The starting design was a 126-residue nanobody, modelled against a CFEM domain-containing extracellular membrane protein from Botrytis.

Target sequence: MKFIYFGFLLAATTAYACGDNAYRCKNPDKSVDEMWQVTHKICNNLQEDDCYCSHWAEYYCDPYGGNIGKFKQQCEDEGENWYWSEC

Starting nanobody: QVQLQESGGGLVQAGGSLRLSCAASGNNFKILLMGWYRQAPGKERELVASIYNDGYTNYADSVKGRFTISRDNAKNTVYLQMNSLKPEDTAVYYCAAELIRYVGGRARPYDEPDYWGQGTQVTVSS

Co-folded model of the target and the binder:
Amino acid sequence: MKFIYFGFLLAATTAYACGDNAYRCKNPDKSVDEMWQVTHKICNNLQEDDCYCSHWAEYYCDPYGGNIGKFKQQCEDEGENWYWSEC
Amino acid sequence: QVQLQESGGGLVQAGGSLRLSCAASGNNFKILLMGWYRQAPGKERELVASIYNDGYTNYADSVKGRFTISRDNAKNTVYLQMNSLKPEDTAVYYCAAELIRYVGGRARPYDEPDYWGQGTQVTVSS
């Protein structure tokens, strides 16, 4: 099986620009790659889409409704130095 | 309070070089990332380069190969080395940073997502 690559499932995404209420998970002690992997994992588990935030040129999760609160809580559940920020 | 202090802007001829510096100062903070934006007259502000605390960098396509961002973590300072400058690089350059504070030993976001410097003018004459 050779179709499982980091970020490959997203290689064809035409990520739309984030509006309000887009979030990512962060940890000052982790690599950018690890922060993205955590953000994408949680976003995908909630069945939400990635979006592109021109601020810092990074991808965020675009959760809706009750998934906003779930995304934020699941970021913090990764550990004490994990938090979330809005685009 | 955290403050960002920019320096190094000025007037330079095309093909020349400048080095911008931005130092963050204050109490009880850590930086997740720092970088540079620029805004030319009549244009939208755009990200030029950024650097995370793990050393990961981003560059705008228009500056790749000419500009280099680097940092000195001991000084909470970021540098932008600008080489092979062109008239289209003329803009006000703003330092920006995303900050974290520690509360009880745990990392927490600041209430405001970003801190900005006042800007430094870079003018590239032909």
């Amino acid at each position: 099986m050779k179709f499982i690559y980091f970020g490959f499932l997203l290689a064809a995404t035409t990520a739309y620009a984030c509006g309000d209420n887009a979030y990512r998970c962060k940890n000052p002690d982790k690599s950018v790659d690890e922060m993205w992997q955590v953000t994408h994992k949680i976003c995908n588990n909630l069945q939400e889409d990635d979006c592109y935030c021109s601020h810092w040129a990074e991808y965020y999760c675009d959760p809706y409704g009750g998934n906003i609160g779930k995304f934020k809580q699941q970021c913090e559940d990764e550990g004490e130095n994990w938090y979330w920020s809005e685009c | 309070q955290v403050q960002l202090q920019e320096s190094g802007g000025g007037l330079v001829q095309a093909g020349g070089s400048l080095r911008l510096s931005c130092a963050a100062s204050g109490n009880n903070f850590k930086i997740l990332l720092m970088g540079w934006y620029r805004q030319a007259p009549g244009k939208e502000r755009e990200l030029v380069a950024s650097i995370y605390n793990d050393g990961y960098t981003n560059y705008a396509d228009s500056v790749k190969g000419r500009f280099t961002i680097s940092r000195d973590n001991a000084k909470n300072t970021v540098y932008l080395q600008m080489n092979s400058l062109k008239p289209e690089d003329t803009a006000v350059y703003y330092c920006a940073a995303e900050l974290i504070r520690y509360v009880g030993g745990r990392a927490r976001p600041y209430d405001e997502p970003d801190y900005w410097g006042q800007g430094t003018q870079v003018t590239v004459s032909s």

Residues are numbered sequentially along each chain, not by an antibody scheme. Every structure and outcome here, and so every statement about binding, comes from computation rather than measurement.

The nanobody gathered Leu33, Tyr37, Leu47, Ser50, Ala96 and Asp114 around the target's His55 and Trp56. Its CDR2 lay against the target's Val32, Met35 and Glu58, while CDR3 reached across the target's Pro28, Asn81 and Tyr83. Each variant was compared with the parent, the best design up to that point, and all mutations were in the nanobody.

L33E, in CDR1, was far inferior by the score. Leu33 had rested on the target's Trp56, and with glutamate the complex could not be placed reliably. Burying a charge against an indole ring was probably costly.

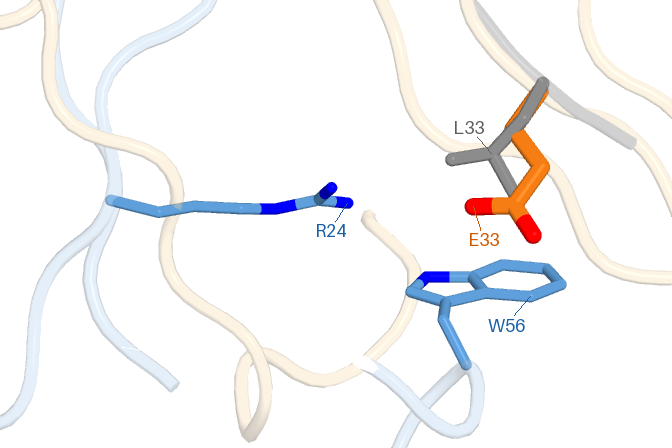
L33E overlaid on the parent's pose near Arg24 and Trp56, with the old side chain gray, the new one orange and target residues blue. Here and below, any dashes link polar atoms that lie close in one sampled model; the discussion ignores those that don't recur across predictions.

L33I with the CDR3 mutations A107L and D114I was superior and became the parent. Ile33 stayed on the target's Trp56. Leu107 lost alanine's backbone hydrogen bond to the target's Asn81 but extended its packing from Pro28 and Asn81 to Tyr83. Ile114 traded aspartate's hydrogen bonds to the target's His55 and Trp56 for packing on both. Nonpolar contact with these rings plausibly helped, though no single mutation could be credited.

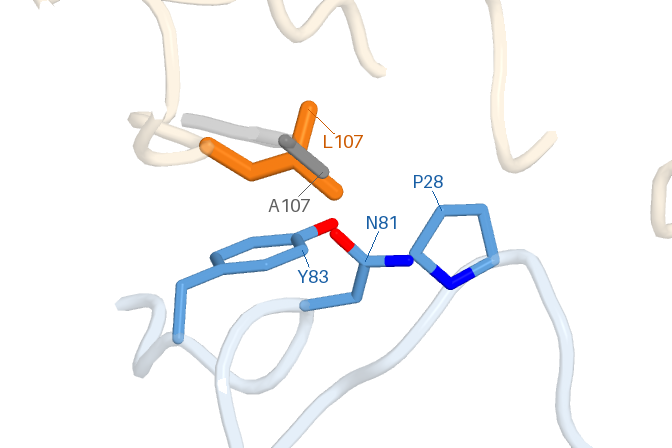
A107L beside the target's Pro28, Asn81 and Tyr83.

Combining G35R, S50P and P109I, one in each CDR, gave a far inferior score and no dependable pose. Gly35 had grazed the target's Trp56, Ser50 had packed against it, and Pro109 had lain on the target's Tyr83. Arginine may have crowded the tryptophan, or moving prolines may have distorted the backbone.

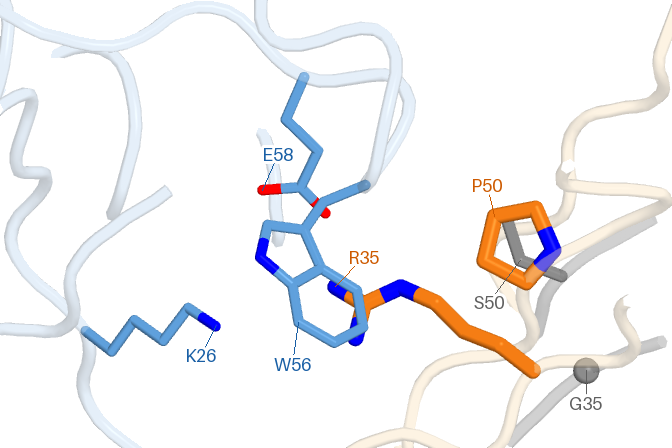
G35R and S50P with the target's Lys26, Trp56 and Glu58.

The CDR2 pair D54N and N58R scored as superior and was carried forward. Residue 54 hardly met the target in either form. Asn58 had only marginal contacts in the parent, whereas Arg58 hydrogen-bonded to the backbone of the target's Trp56 and Ala57 and formed a salt bridge with Glu58. The long, positive side chain was the likelier contributor, although it was not tested alone.

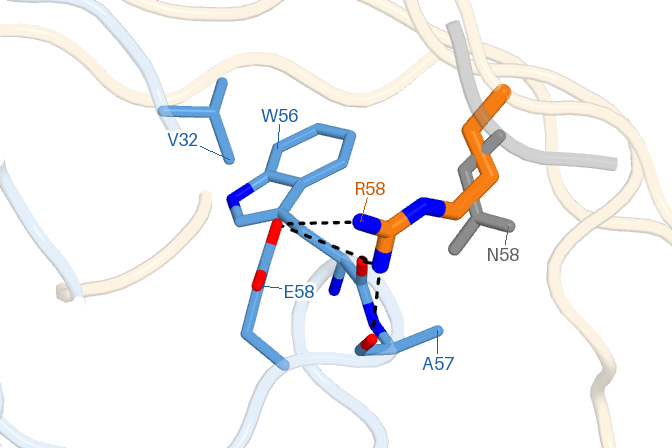
N58R among the target's Val32, Trp56, Ala57 and Glu58.

I100V and I114V together were far inferior. Val100 kept the target's Tyr83 but no longer reached Pro28, while Val114 still touched the target's His55 and Trp56. Each mutation removed just one carbon, suggesting that at least one site needed to be snugly filled.

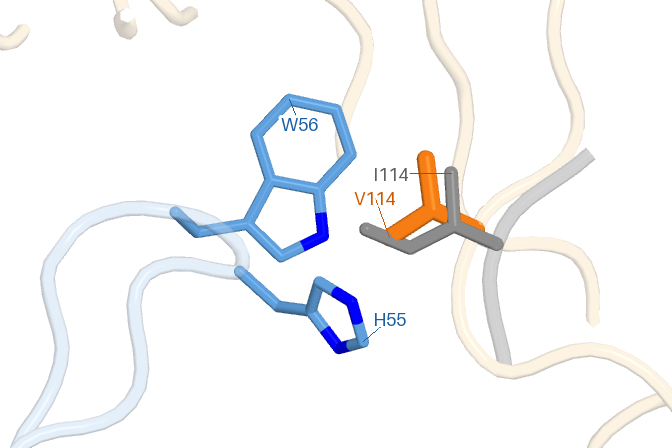
I114V against the target's His55 and Trp56.

With E98I alone, in CDR3, the variant was far inferior by the score, and its placement was uncertain. Glu98 had formed a salt bridge with the target's Lys26 and a hydrogen bond with Trp56, packing on both. Isoleucine could make neither bond, so this spot apparently needed polar chemistry.

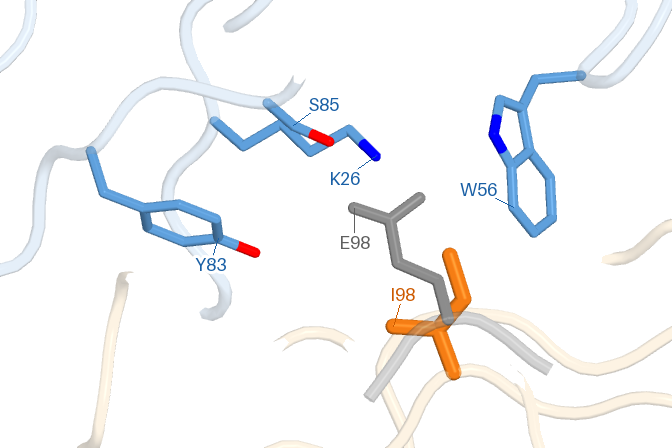
E98I with the target's Lys26, Trp56, Tyr83 and Ser85.

Y52I plus N53Q, both in CDR2, also came out far inferior. Tyr52 had covered the target's Val32 and Met35 and hydrogen-bonded to Glu58, but isoleucine retained only Val32. The longer Gln53 lost asparagine's hydrogen bond to the backbone of the target's Pro28. Either loss could have mattered.

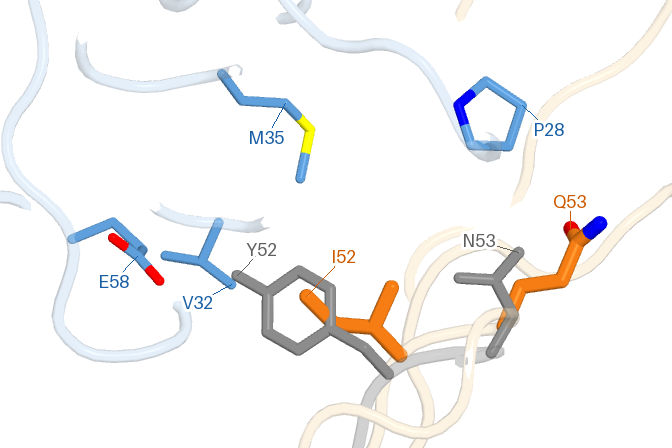
Y52I and N53Q near the target's Pro28, Val32, Met35 and Glu58.

Y52I with A96P and R106K in CDR3 was far inferior, yielding no trustworthy pose. Besides removing the tyrosine, it replaced Ala96, which had touched the target's Trp56, and Arg106, which had hydrogen-bonded to the backbone of the target's Glu76 and Trp82. Lysine offers fewer donors and proline restricts the backbone, so several causes were possible.

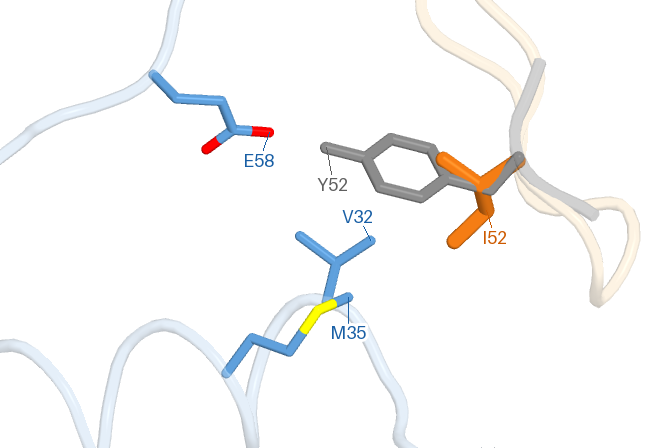
Y52I overlaid on the parent's pose by the target's Val32, Met35 and Glu58.

Restoring two starting residues, through I33L and R58N, proved far inferior. Leu33 still packed on the target's Trp56, but Asn58 lacked arginine's backbone hydrogen bonds and its salt bridge to the target's Glu58. The nanobody's Tyr37 also shifted from Trp56 toward His55. This fitted a useful role for Arg58 without separating it from Ile33.

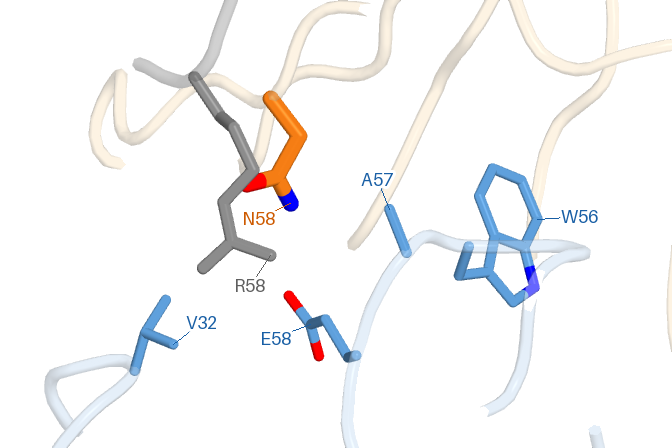
R58N beside the target's Val32, Trp56, Ala57 and Glu58.

I100Y was superior by the score and joined the parent. Like isoleucine, tyrosine packed on the target's Pro28 and Tyr83, but its broad ring probably covered them better. Nearby, the nanobody's Pro109 gained contact with the target's Trp84, and Pro113 with Cys87, while Glu98 and Arg106 lost some packing.

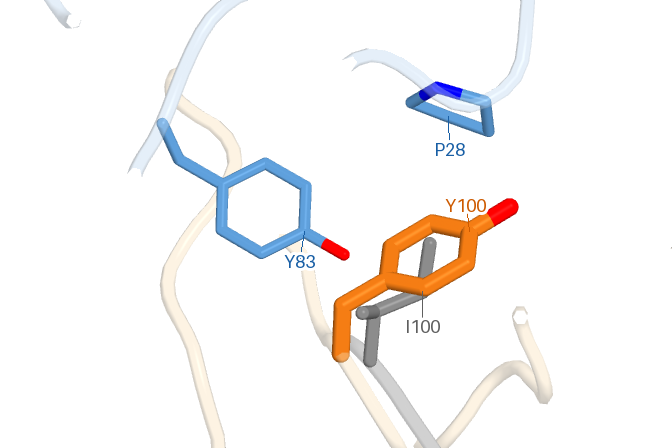
I100Y with the target's Pro28 and Tyr83.

The triple mutation Y52S, A97Q and Y100N scored as far inferior and left the pose unresolved. Small polar side chains replaced the rings that had covered the target's Val32 and Met35 on one side and Pro28 and Tyr83 on the other, probably stripping both patches of packing. Ala97, in CDR3, had only brushed the target's Trp56.

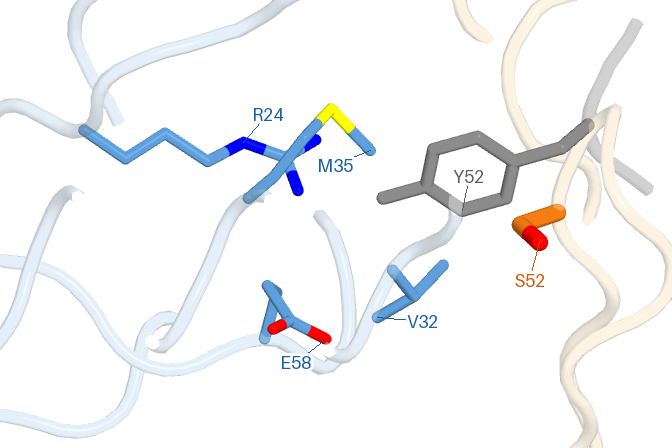
Y52S near the target's Arg24, Val32, Met35 and Glu58.

P109F was plainly inferior. Proline had packed on the target's Tyr83 and Trp84, whereas phenylalanine met Lys26, Tyr83 and Ser85. Other CDR3 residues gained contacts, but Tyr100 lost the target's Tyr83 and Arg106 lost its bond to the Glu76 backbone. The larger ring seemed to displace useful neighbours.

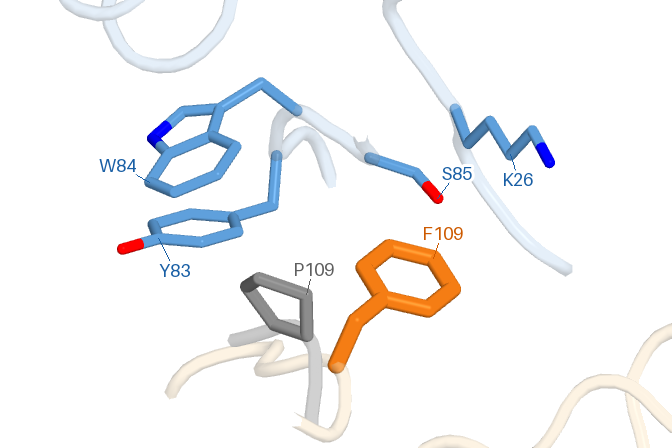
P109F among the target's Lys26, Tyr83, Trp84 and Ser85.

When P109F was paired with I114R, the result was far inferior. Phe109 made the same contacts as before. Arg114 kept isoleucine's packing partners and added a hydrogen bond to the target's His55, but the nanobody's Tyr37 came off Trp56. The steeper decline than with P109F alone suggested that arginine suited this aromatic patch poorly.

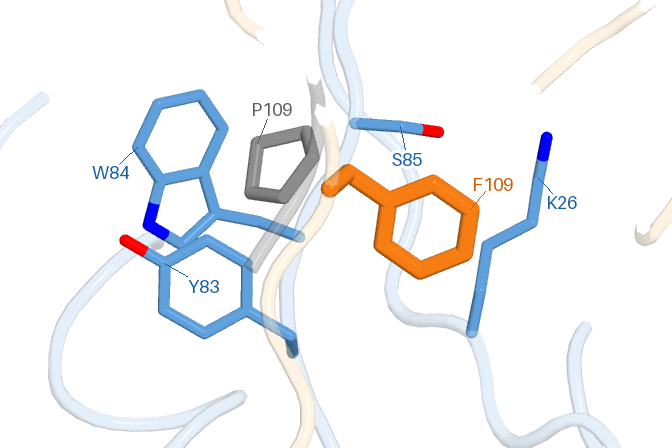
P109F, from the variant with I114R, near the target's Lys26, Tyr83, Trp84 and Ser85.

Y102L, in CDR3, was about level with the parent and was not retained. Tyr102 had only skimmed the target's Asn81, and leucine made no consistent contact, as might be expected at the edge of an interface.

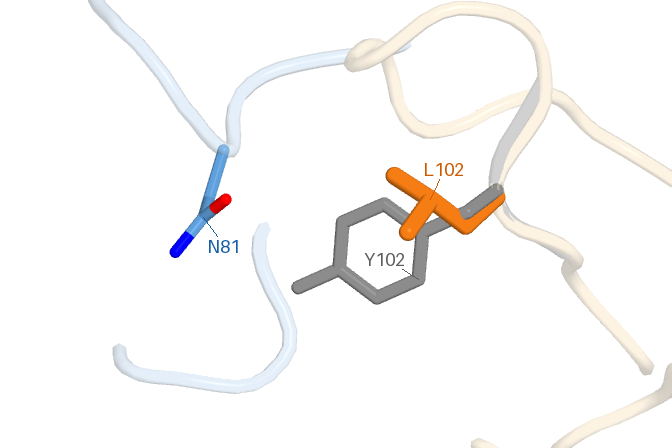
Y102L and the target's Asn81.

I33L with L107R was far inferior by the score. Leu33 remained on the target's Trp56. Arg107 preserved leucine's packing and added hydrogen bonds to the target's Asn27 and the Asn81 backbone, plus a salt bridge to Asp29. However, Tyr37 left the target's Trp56 and Arg106 lost its bond to Glu76. More polar contacts did not guarantee a better design, though either mutation might have been responsible.

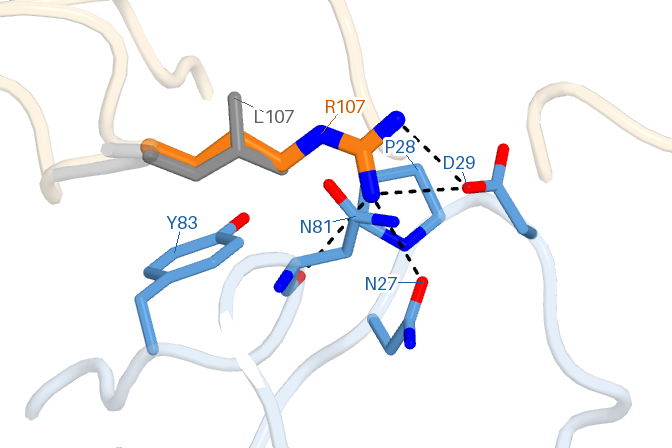
L107R with the target's Asn27, Pro28, Asp29, Asn81 and Tyr83.

Three CDR1 mutations, L32E, I33L and G35S, made a far inferior variant. Leu32 had packed on the target's Lys26 and Pro28, and glutamate kept only Lys26. Leu33 and Ser35 both touched the target's Trp56, but the nanobody's Tyr37, Leu47 and Ser50 all lost it. Even a small side chain at position 35 may have nudged the tryptophan out of place.

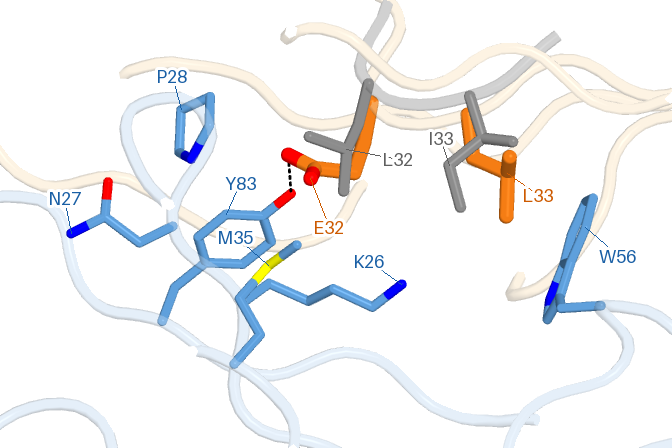
L32E and I33L with the target's Lys26, Asn27, Pro28, Met35, Trp56 and Tyr83.

L32F with Y56F, in CDR2, was far inferior and could not be positioned with confidence. The nanobody's Leu32 had fitted against the target's Lys26 and Pro28, where phenylalanine was perhaps too bulky. Its Tyr56 had packed on the target's Val32, and those contacts did not reveal whether losing the hydroxyl mattered.

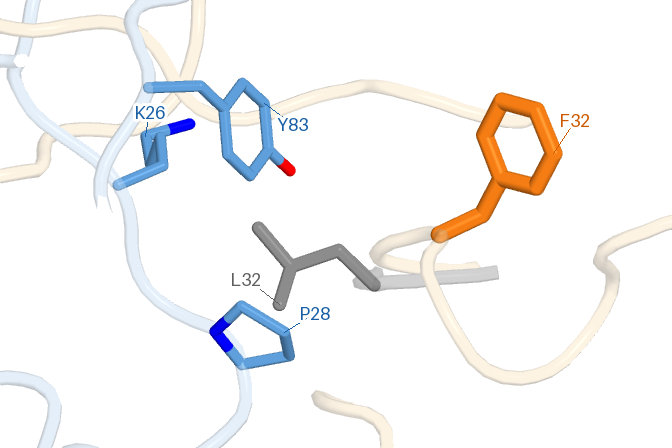
L32F overlaid on the parent's pose near the target's Lys26, Pro28 and Tyr83.

The best design overall carried L33I, D54N, N58R, I100Y, A107L and D114I. It was far superior to the start by the score, with a confidently predicted interface.

Final nanobody: QVQLQESGGGLVQAGGSLRLSCAASGNNFKILIMGWYRQAPGKERELVASIYNNGYTRYADSVKGRFTISRDNAKNTVYLQMNSLKPEDTAVYYCAAELYRYVGGRLRPYDEPIYWGQGTQVTVSS

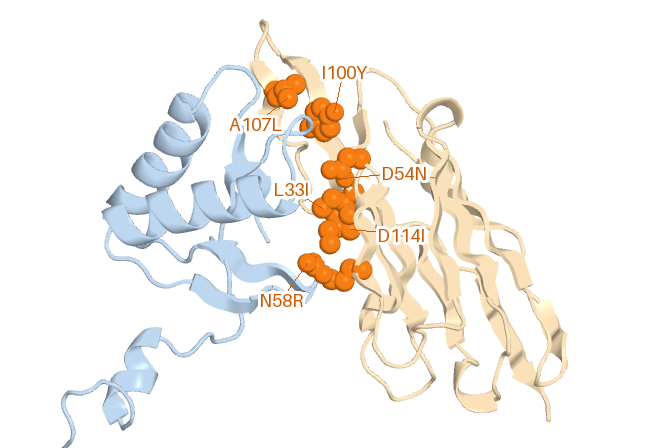
The final complex, with the target pale blue, the nanobody pale orange and side chains that differ from the start as orange spheres.

The predictions favored close, largely nonpolar packing around the target's His55 and Trp56, supplied by the nanobody's Ile33 and Ile114 alongside Tyr37, Leu47, Ser50 and Ala96, with glycine at 35. They also favored covering the target's Pro28 and Tyr83 patch with leucines at nanobody positions 32 and 107, an aromatic ring at 100 and proline at 109. Polar groups were favored where they had specific partners: Glu98 for the target's Lys26 and Trp56, Arg58 for its Glu58 and nearby backbone, and Tyr52, which bonded to Glu58 while covering Val32 and Met35.

The predictions argued against a negative charge at nanobody position 33, arginine at 114, a nonpolar replacement for Glu98 and a bulky ring at 109. Shrinking residue 52 or 100, enlarging 35 and placing arginine at 107 also looked unfavorable, though these were seen only in combination with other mutations.